# Designing a minibinder for ribosomal protein uL24

Our target is the bacterial large ribosomal subunit protein uL24.

Target sequence: MHIKRNDQVVVISGDDKGKRGRVLKVFPARQRVIVEGVNFIKRHTRPSQKNQQGGIIEKEAPIHVSNVMLISPGHDAPTRVSTKVLEGDDKQSRRRVRYSKKFDEIIPSGE

Starting binder: HHRYERFDLLTPRERRRLKRRIVRMLRRKIRLYRRFYRELPEYRQKIHYLIELAKDYKEAMKVENDPDEVNQLLENLEEHEDEMEEFEEIVRQ

Modelled complex:
């Protein structure tokens, strides 16, 4: 899965198509993410020390990563990403990075 | 208020036991909610949300080992368990 927490993404399908937001949480095993401002659902909450009011609130629910596309930080535009291996002269300097073929760009950590 | 001890304070055996307990609990909830989905058409959207949420946390708990990430999962799961229990109470009435 190439989407990480704090990436900017755009929704490319479904009811929220066209919305942009920051990735708040990632569930890699199920390829689902929570995106700020996307896929709100009503929750009934109990009063608690954190929220003494309780009541009905709206919070973002997870969506499948197939519904989003990463927004390149350098180009502020949607891009598909792949894994690229960077290596030096020895094996200890090998690392995996996210790569945009569209922009010929290494995508930094979303944090 | 807190349901779970800090993961970084647990022994490896205690960590495995906690994960197994949570996974079993979430599996039971998924079974129960699948039954609710069939029986309570007026709540299907909410039930679907709770099933998918339970699956998300079940799979995350099985694979995540970094204590800081697990502690974050447990904190979030605690809020969702409160939501799940409140829904179960409503349906039982």
């Amino acid at each position: 899965m190439h989407i990480k927490r704090n990436d900017q993404v755009v929704v490319i399908s479904g009811d929220d198509k066209g919305k942009r937001g920051r990735v708040l949480k990632v569930f890699p095993a199920r390829q689902r993410v929570i995106v700020e401002g996307v896929n709100f659902i009503k929750r009934h909450t109990r009063p608690s020390q954190k929220n003494q009011q309780g009541g009905i609130i709206e919070k973002e629910a997870p969506i499948h990563v197939s519904n989003v596309m990463l927004i390149s930080p350098g180009h502020d535009a949607p891009t598909r990403v792949s894994t690229k291996v960077l290596e030096g002269d020895d094996k200890q300097s090998r690392r995996r990075v996210r790569y945009s073929k569209k922009f010929d760009e290494i995508i930094p950590s979303g944090e | 208020h807190h349901r779970y001890e800090r993961f970084d304070l647990l022994t490896p055996r205690e960590r495995r036991r906690l994960k197994r307990r949570i996974v079993r609990m979430l599996r039971r909830k998924i079974r129960l909610y699948r039954r609710f989905y069939r029986e309570l058409p007026e709540y299907r959207q909410k039930i679907h949300y709770l099933i998918e949420l339970a699956k998300d946390y079940k799979e995350a708990m099985k694979v995540e080992n970094d204590p800081d990430e697990v502690n974050q999962l447990l904190e979030n799961l605690e809020e969702h368990e409160d939501e799940m229990e409140e829904f179960e109470e409503i349906v039982r009435q």

Every structure and outcome we discuss is a computed prediction, untested by experiment.

## 1. E79Q

Carrying E79Q, the binder is predicted to bind worse than the starting design, which we keep. E79, on the binder's third helix, only grazes the target's R43, K50 and K59, yet with glutamine the complex can no longer be placed reliably. Perhaps a negative charge helps near these basic residues even without a close pairing.

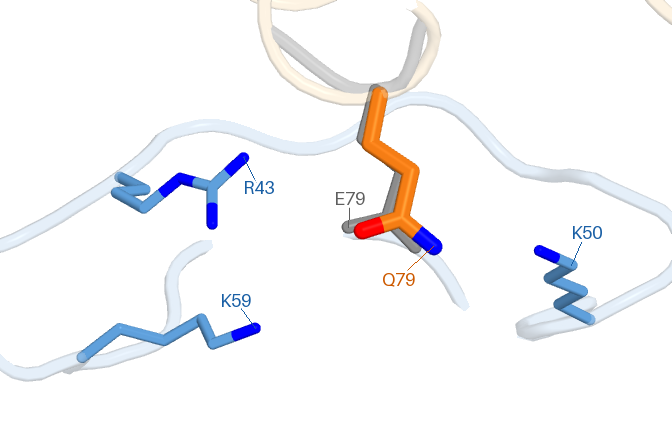
E79Q laid onto the earlier pose by target R43, K50 and K59, with the old side chain gray, the new one orange and target residues blue. Throughout, dashed lines are the polar contacts of just the one model drawn; only those that persist from model to model count as bonds in the text.

## 2. E52D

Looking at E52D, the predicted binding verdict is strongly unfavorable, so we drop it. E52, on the second helix, holds the target's R30 through a salt bridge and a backbone hydrogen bond. Aspartate keeps the charge but is one carbon shorter, and no dependable binding mode emerges. Reach seems to matter here.

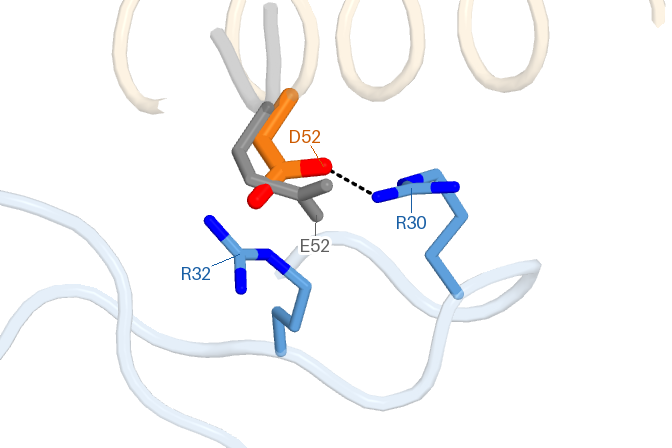
E52D with target R30 and R32.

## 3. E52M

E52M makes the binder bind far worse in the prediction, and E52 stays. Methionine has roughly glutamate's length but cannot form the salt bridge to the target's R30, and the binder's placement again becomes uncertain. We can infer that this position needs both length and charge.

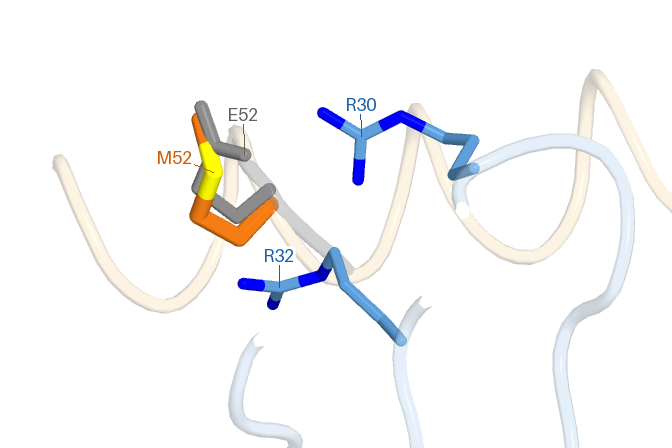
E52M laid onto the earlier pose, beside target R30 and R32.

## 4. E86P

With E86P, the binder is improved in predicted binding, and this becomes the best design so far. E86, on the third helix, lay against the target's H44 and paired with its R46, while proline makes no lasting contact. Elsewhere, the binder's E59 meets target A29, its E69 pairs with target K25, and its D82 touches target R46. Proline tends to disturb helices, so a rearrangement may be responsible, but its own contacts don't explain the gain.

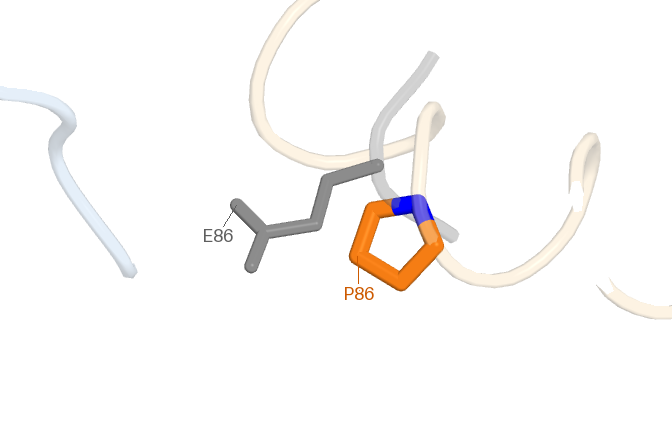
E86P, with the old binder laid onto the new pose and no target residue near enough to draw.

## 5. E52F/E85D

For E52F/E85D, the computed verdict is strongly unfavorable, and we keep neither replacement. The binder's E52 was paired with target R30, and its E85, on the third helix, with target R46. The variant has no reliable pose. Losing E52 fits what we have seen, though we cannot separate that from shortening E85.

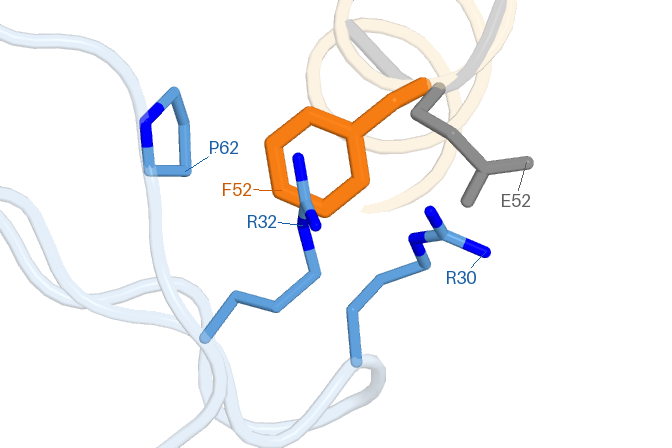
E52F laid onto the earlier pose, near target R30, R32 and P62.

## 6. A60D

A60D leaves the binder predicted to bind about as well as the best design so far, so alanine stays. On the second helix, aspartate keeps alanine's contact with target F27 and adds a hydrogen bond to the backbone of target A29. The binder also repositions, gaining a salt bridge from its E83 to target K59 but losing the one from its E69 to target K25. These exchanges may simply cancel.

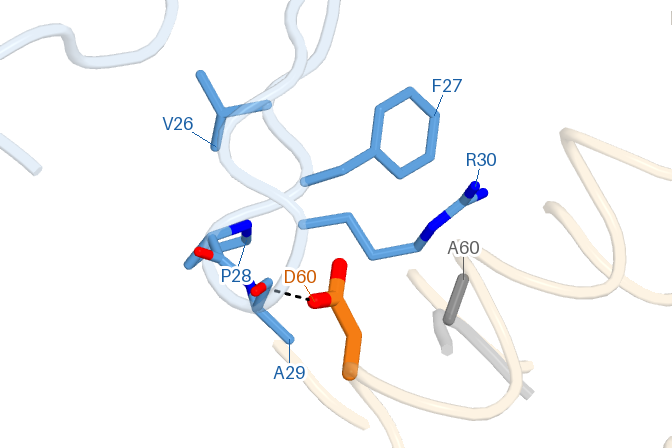
A60D with target V26, F27, P28, A29 and R30.

## 7. K46E/N76D

Carrying K46E/N76D, the binder is improved in modelled binding, and we carry both forward. The binder's K46, on the second helix, hydrogen-bonded to the backbone of target K42. Glutamate instead forms a salt bridge with target R43 and hydrogen bonds to both the backbone and side chain of target H44. On the third helix, N76 only brushed target K59, whereas D76 pairs with target K25.

The binder settles differently too, bringing its Y43, Y49 and L53 against target H44, P62 and F27, respectively. Both new acids find basic partners, which plausibly helps, but we can't credit either alone.

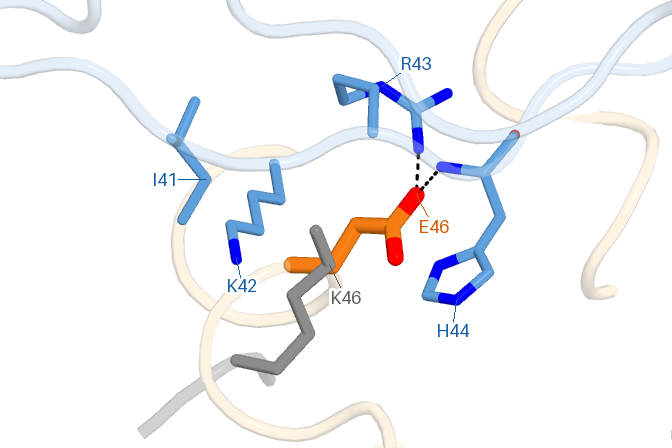
K46E with target I41, K42, R43 and H44.

## 8. P86E

Looking at P86E, the predicted verdict is favorable, and this is now the best design so far. Proline had come to rest against target R46. The restored glutamate forms a salt bridge with target R43, lies along T45 and R46, and hydrogen-bonds to the R46 backbone. The binder's Y57 also gains a hydrogen bond to target K25.

Notice that we have just reversed step 4. Glutamate has different partners in this pose, suggesting that its value depends on the surrounding design.

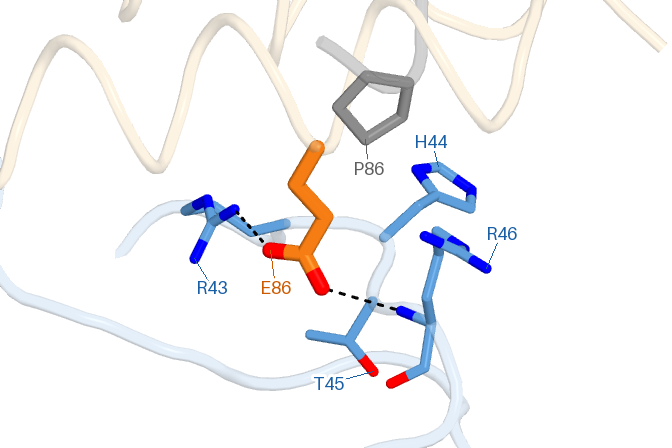
P86E with target R43, H44, T45 and R46.

## 9. D56K

D56K makes predicted binding far worse, and we discard it. D56, on the second helix, sits against the target's F27 and forms salt bridges with its R30 and R32. Lysine would put a positive charge beside those arginines, and repulsion is a likely reason that no trustworthy pose remains.

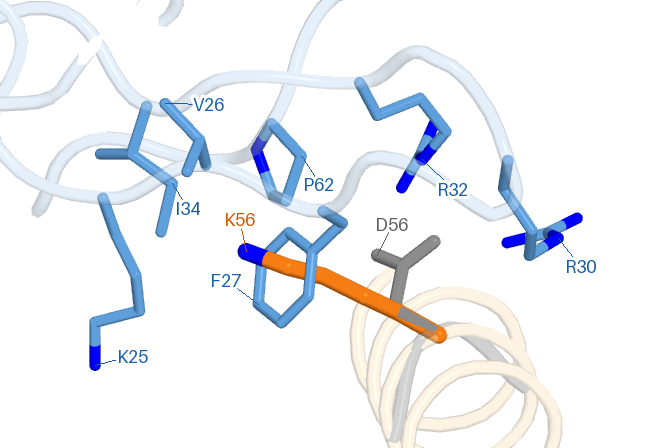
D56K laid onto the earlier pose, among target K25, V26, F27, R30, R32, I34 and P62.

## 10. E52W

With E52W, the binder is severely impaired in predicted binding, so we keep E52. Tryptophan offers a broad ring but no charge to pair with target R30, and the complex is again poorly defined. Bulk apparently cannot stand in for a well-placed carboxylate.

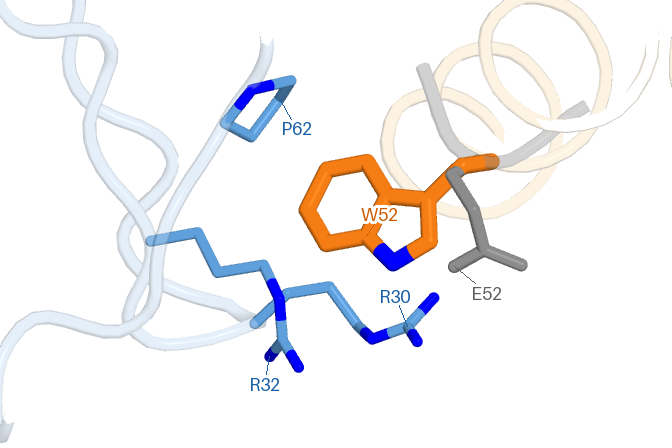
E52W with target R30, R32 and P62.

## 11. E83L

For E83L, the modelled verdict is unfavorable, and E83 stays. On the third helix, this glutamate touches target R43 and pairs with target K59. Leucine keeps the R43 contact but gives up the salt bridge. That probably explains the decline, which a new contact between binder L53 and target P62 does not offset.

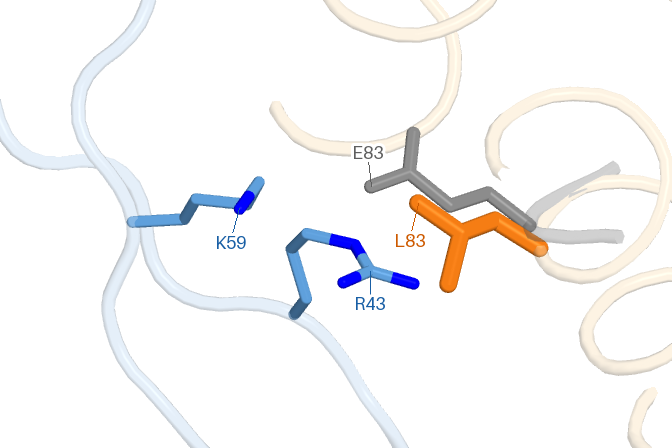
E83L with target R43 and K59.

## 12. K55I

K55I leaves expected binding essentially where it was, and we don't adopt it. The binder's K55, on the second helix, lies against target R30, placing like charges close together. Isoleucine keeps the contact without that repulsion, so you might expect a gain. The repulsion may be mild, or its relief may be offset as binder Y57 loses its hydrogen bond to target K25.

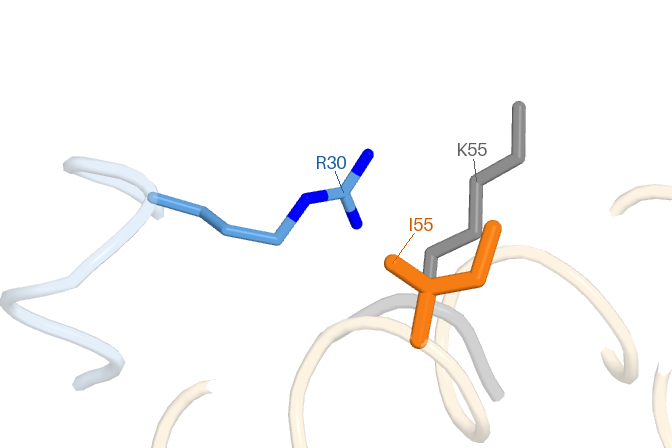
K55I beside target R30.

## 13. I90V

Carrying I90V, the binder is about unchanged in predicted binding, and I90 remains. Near the end of the third helix, isoleucine covers target H44, T45 and R46. The smaller valine still reaches H44 and T45, so the R46 contact seems to add little.

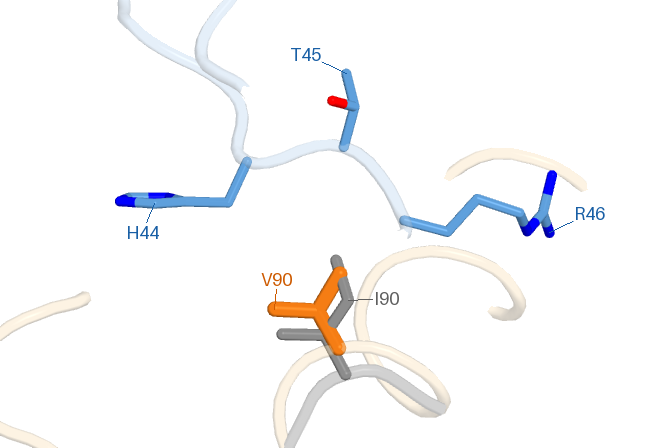
I90V with target H44, T45 and R46.

## 14. A60S/E64M

Looking at A60S/E64M, the computed verdict is neutral, so neither is kept. The binder's A60 now only skims target A29, and serine skims F27, P28 and A29. In the binder's following loop, E64 has no persistent partner, and methionine just reaches target P28. Binder D76 gains a salt bridge to target R5 while binder Y57 loses its hydrogen bond to target K25. Both replacements appear peripheral.

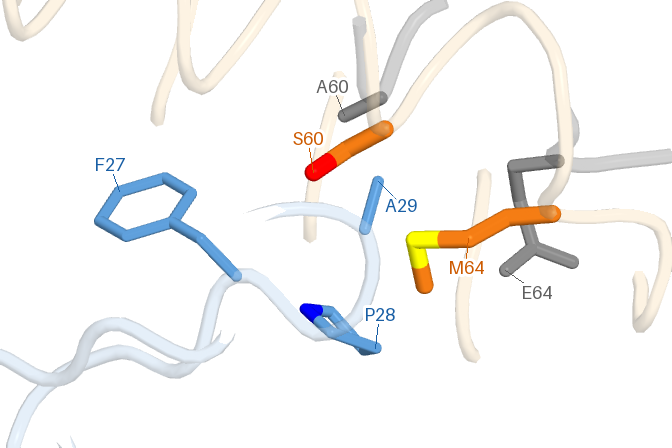
A60S/E64M with target F27, P28 and A29.

## 15. E89T

E89T makes no real difference to predicted binding, and we stay with E89. This third-helix glutamate forms a salt bridge with target R46, which threonine hardly reaches. So some salt bridges look dispensable, perhaps because they are exposed to water, which weakens the attraction.

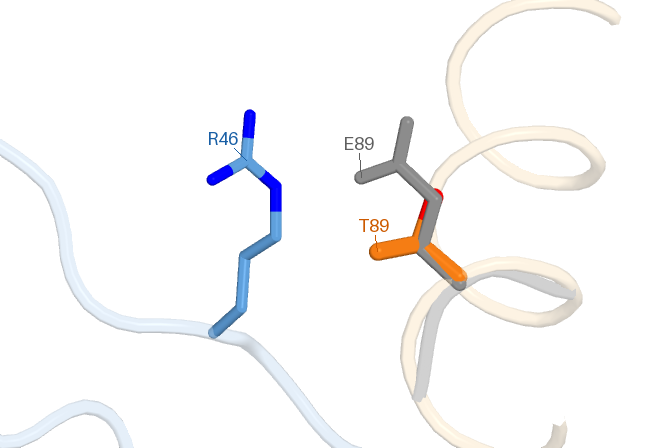
E89T beside target R46.

## 16. D56Y

With D56Y, the binder is impaired in modelled binding, so D56 stays. Tyrosine spreads across target F27, R30, R32 and P62 and hydrogen-bonds to R32, but aspartate's salt bridges to the arginines are gone. The binder's E52 also loses its hold on target R30. Broader contact seems a poor trade for this network of charges.

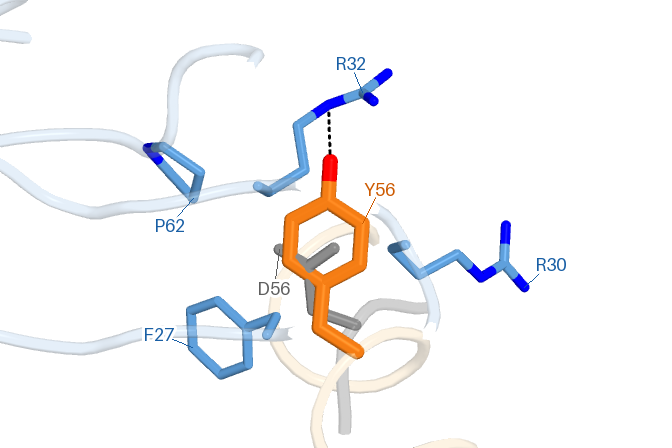
D56Y with target F27, R30, R32 and P62.

## 17. Y57V

For Y57V, the predicted verdict is strongly unfavorable, and we keep tyrosine. On the second helix, Y57 rests against target F27 and hydrogen-bonds to target K25, while valine sustains neither contact. The binder moves, its L53 and D56 leave target F27, and its E46 loses the salt bridge to target R43. The tyrosine may therefore help seat the whole helix.

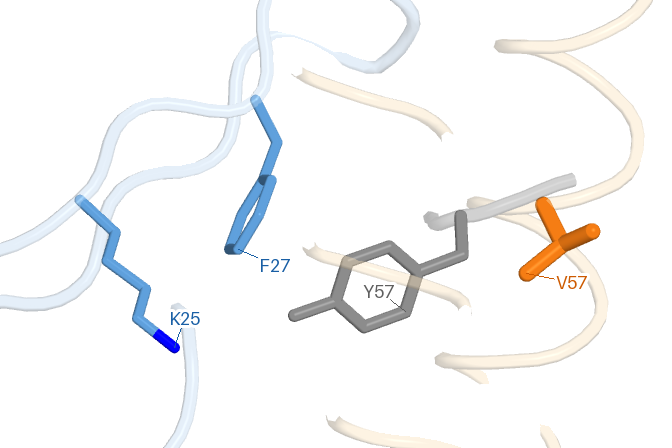
Y57V with target K25 and F27.

## 18. E86Y

E86Y leaves the binder predicted to bind much as before, and E86 stays. Tyrosine gives up glutamate's salt bridge to target R43 and hydrogen bond to the target R46 backbone, and lies against target H44 and T45. Binder E46 also loses its pairing with target R43, but binder Y49 now hydrogen-bonds to that arginine, and binder E81 pairs with target R46. Neighbors seem able to compensate here.

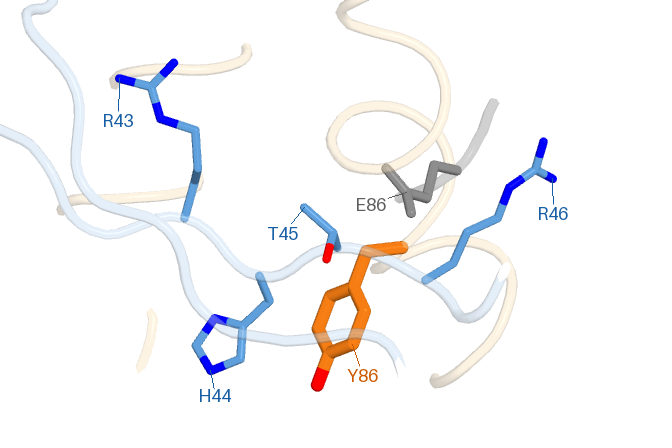
E86Y with target R43, H44, T45 and R46.

## 19. Y43F/D56E

Carrying Y43F/D56E, the binder is impaired in predicted binding, and we take neither. At the binder's loop position 43, phenylalanine touches target H44 just as tyrosine did. E56 keeps the salt bridges to target R30 and R32, but binder L53 leaves target F27 and binder Y57 loses its hydrogen bond to target K25. The longer acid may nudge the helix, though the missing hydroxyl could also contribute.

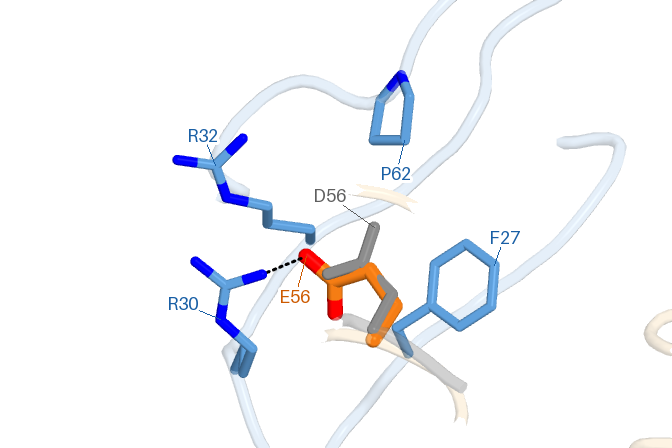
D56E with target F27, R30, R32 and P62.

## 20. What the predictions favor

The best design overall comes from step 8 and differs from the start only by K46E/N76D. It is predicted to bind far better than the starting binder, with a confidently modelled interface.

Final binder: HHRYERFDLLTPRERRRLKRRIVRMLRRKIRLYRRFYRELPEYRQEIHYLIELAKDYKEAMKVENDPDEVNQLLEDLEEHEDEMEEFEEIVRQ

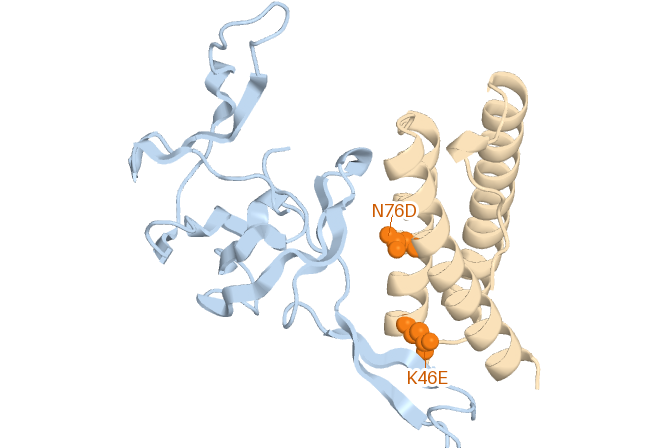
The whole final complex, with the target pale blue, the binder pale orange and side chains that differ from the start as orange spheres.

So what does uL24 want? The predictions favor acids of the right length facing its basic residues, with aromatic support. On the binder's second helix, that means glutamate at 52 for target R30, aspartate at 56 for target R30 and R32, and tyrosine at 57 for target F27 and K25. Binder Y49 and L53 add packing, though we never varied them.

Further out, the predictions favor binder E46 and D76 as a pair, meeting target R43, H44 and K25, and binder E83 facing target K59. Glutamate at binder position 86 suits the final pose, though tyrosine does about as well. Binder positions 55, 60, 64, 89 and 90 tolerate the replacements tried, without predicted benefit.

What the predictions tell us to avoid in the binder is shortening or neutralizing E52, putting a positive charge or a ring at 56, trimming Y57 to valine, and removing the charge at 83 or, in the starting design at least, at 79.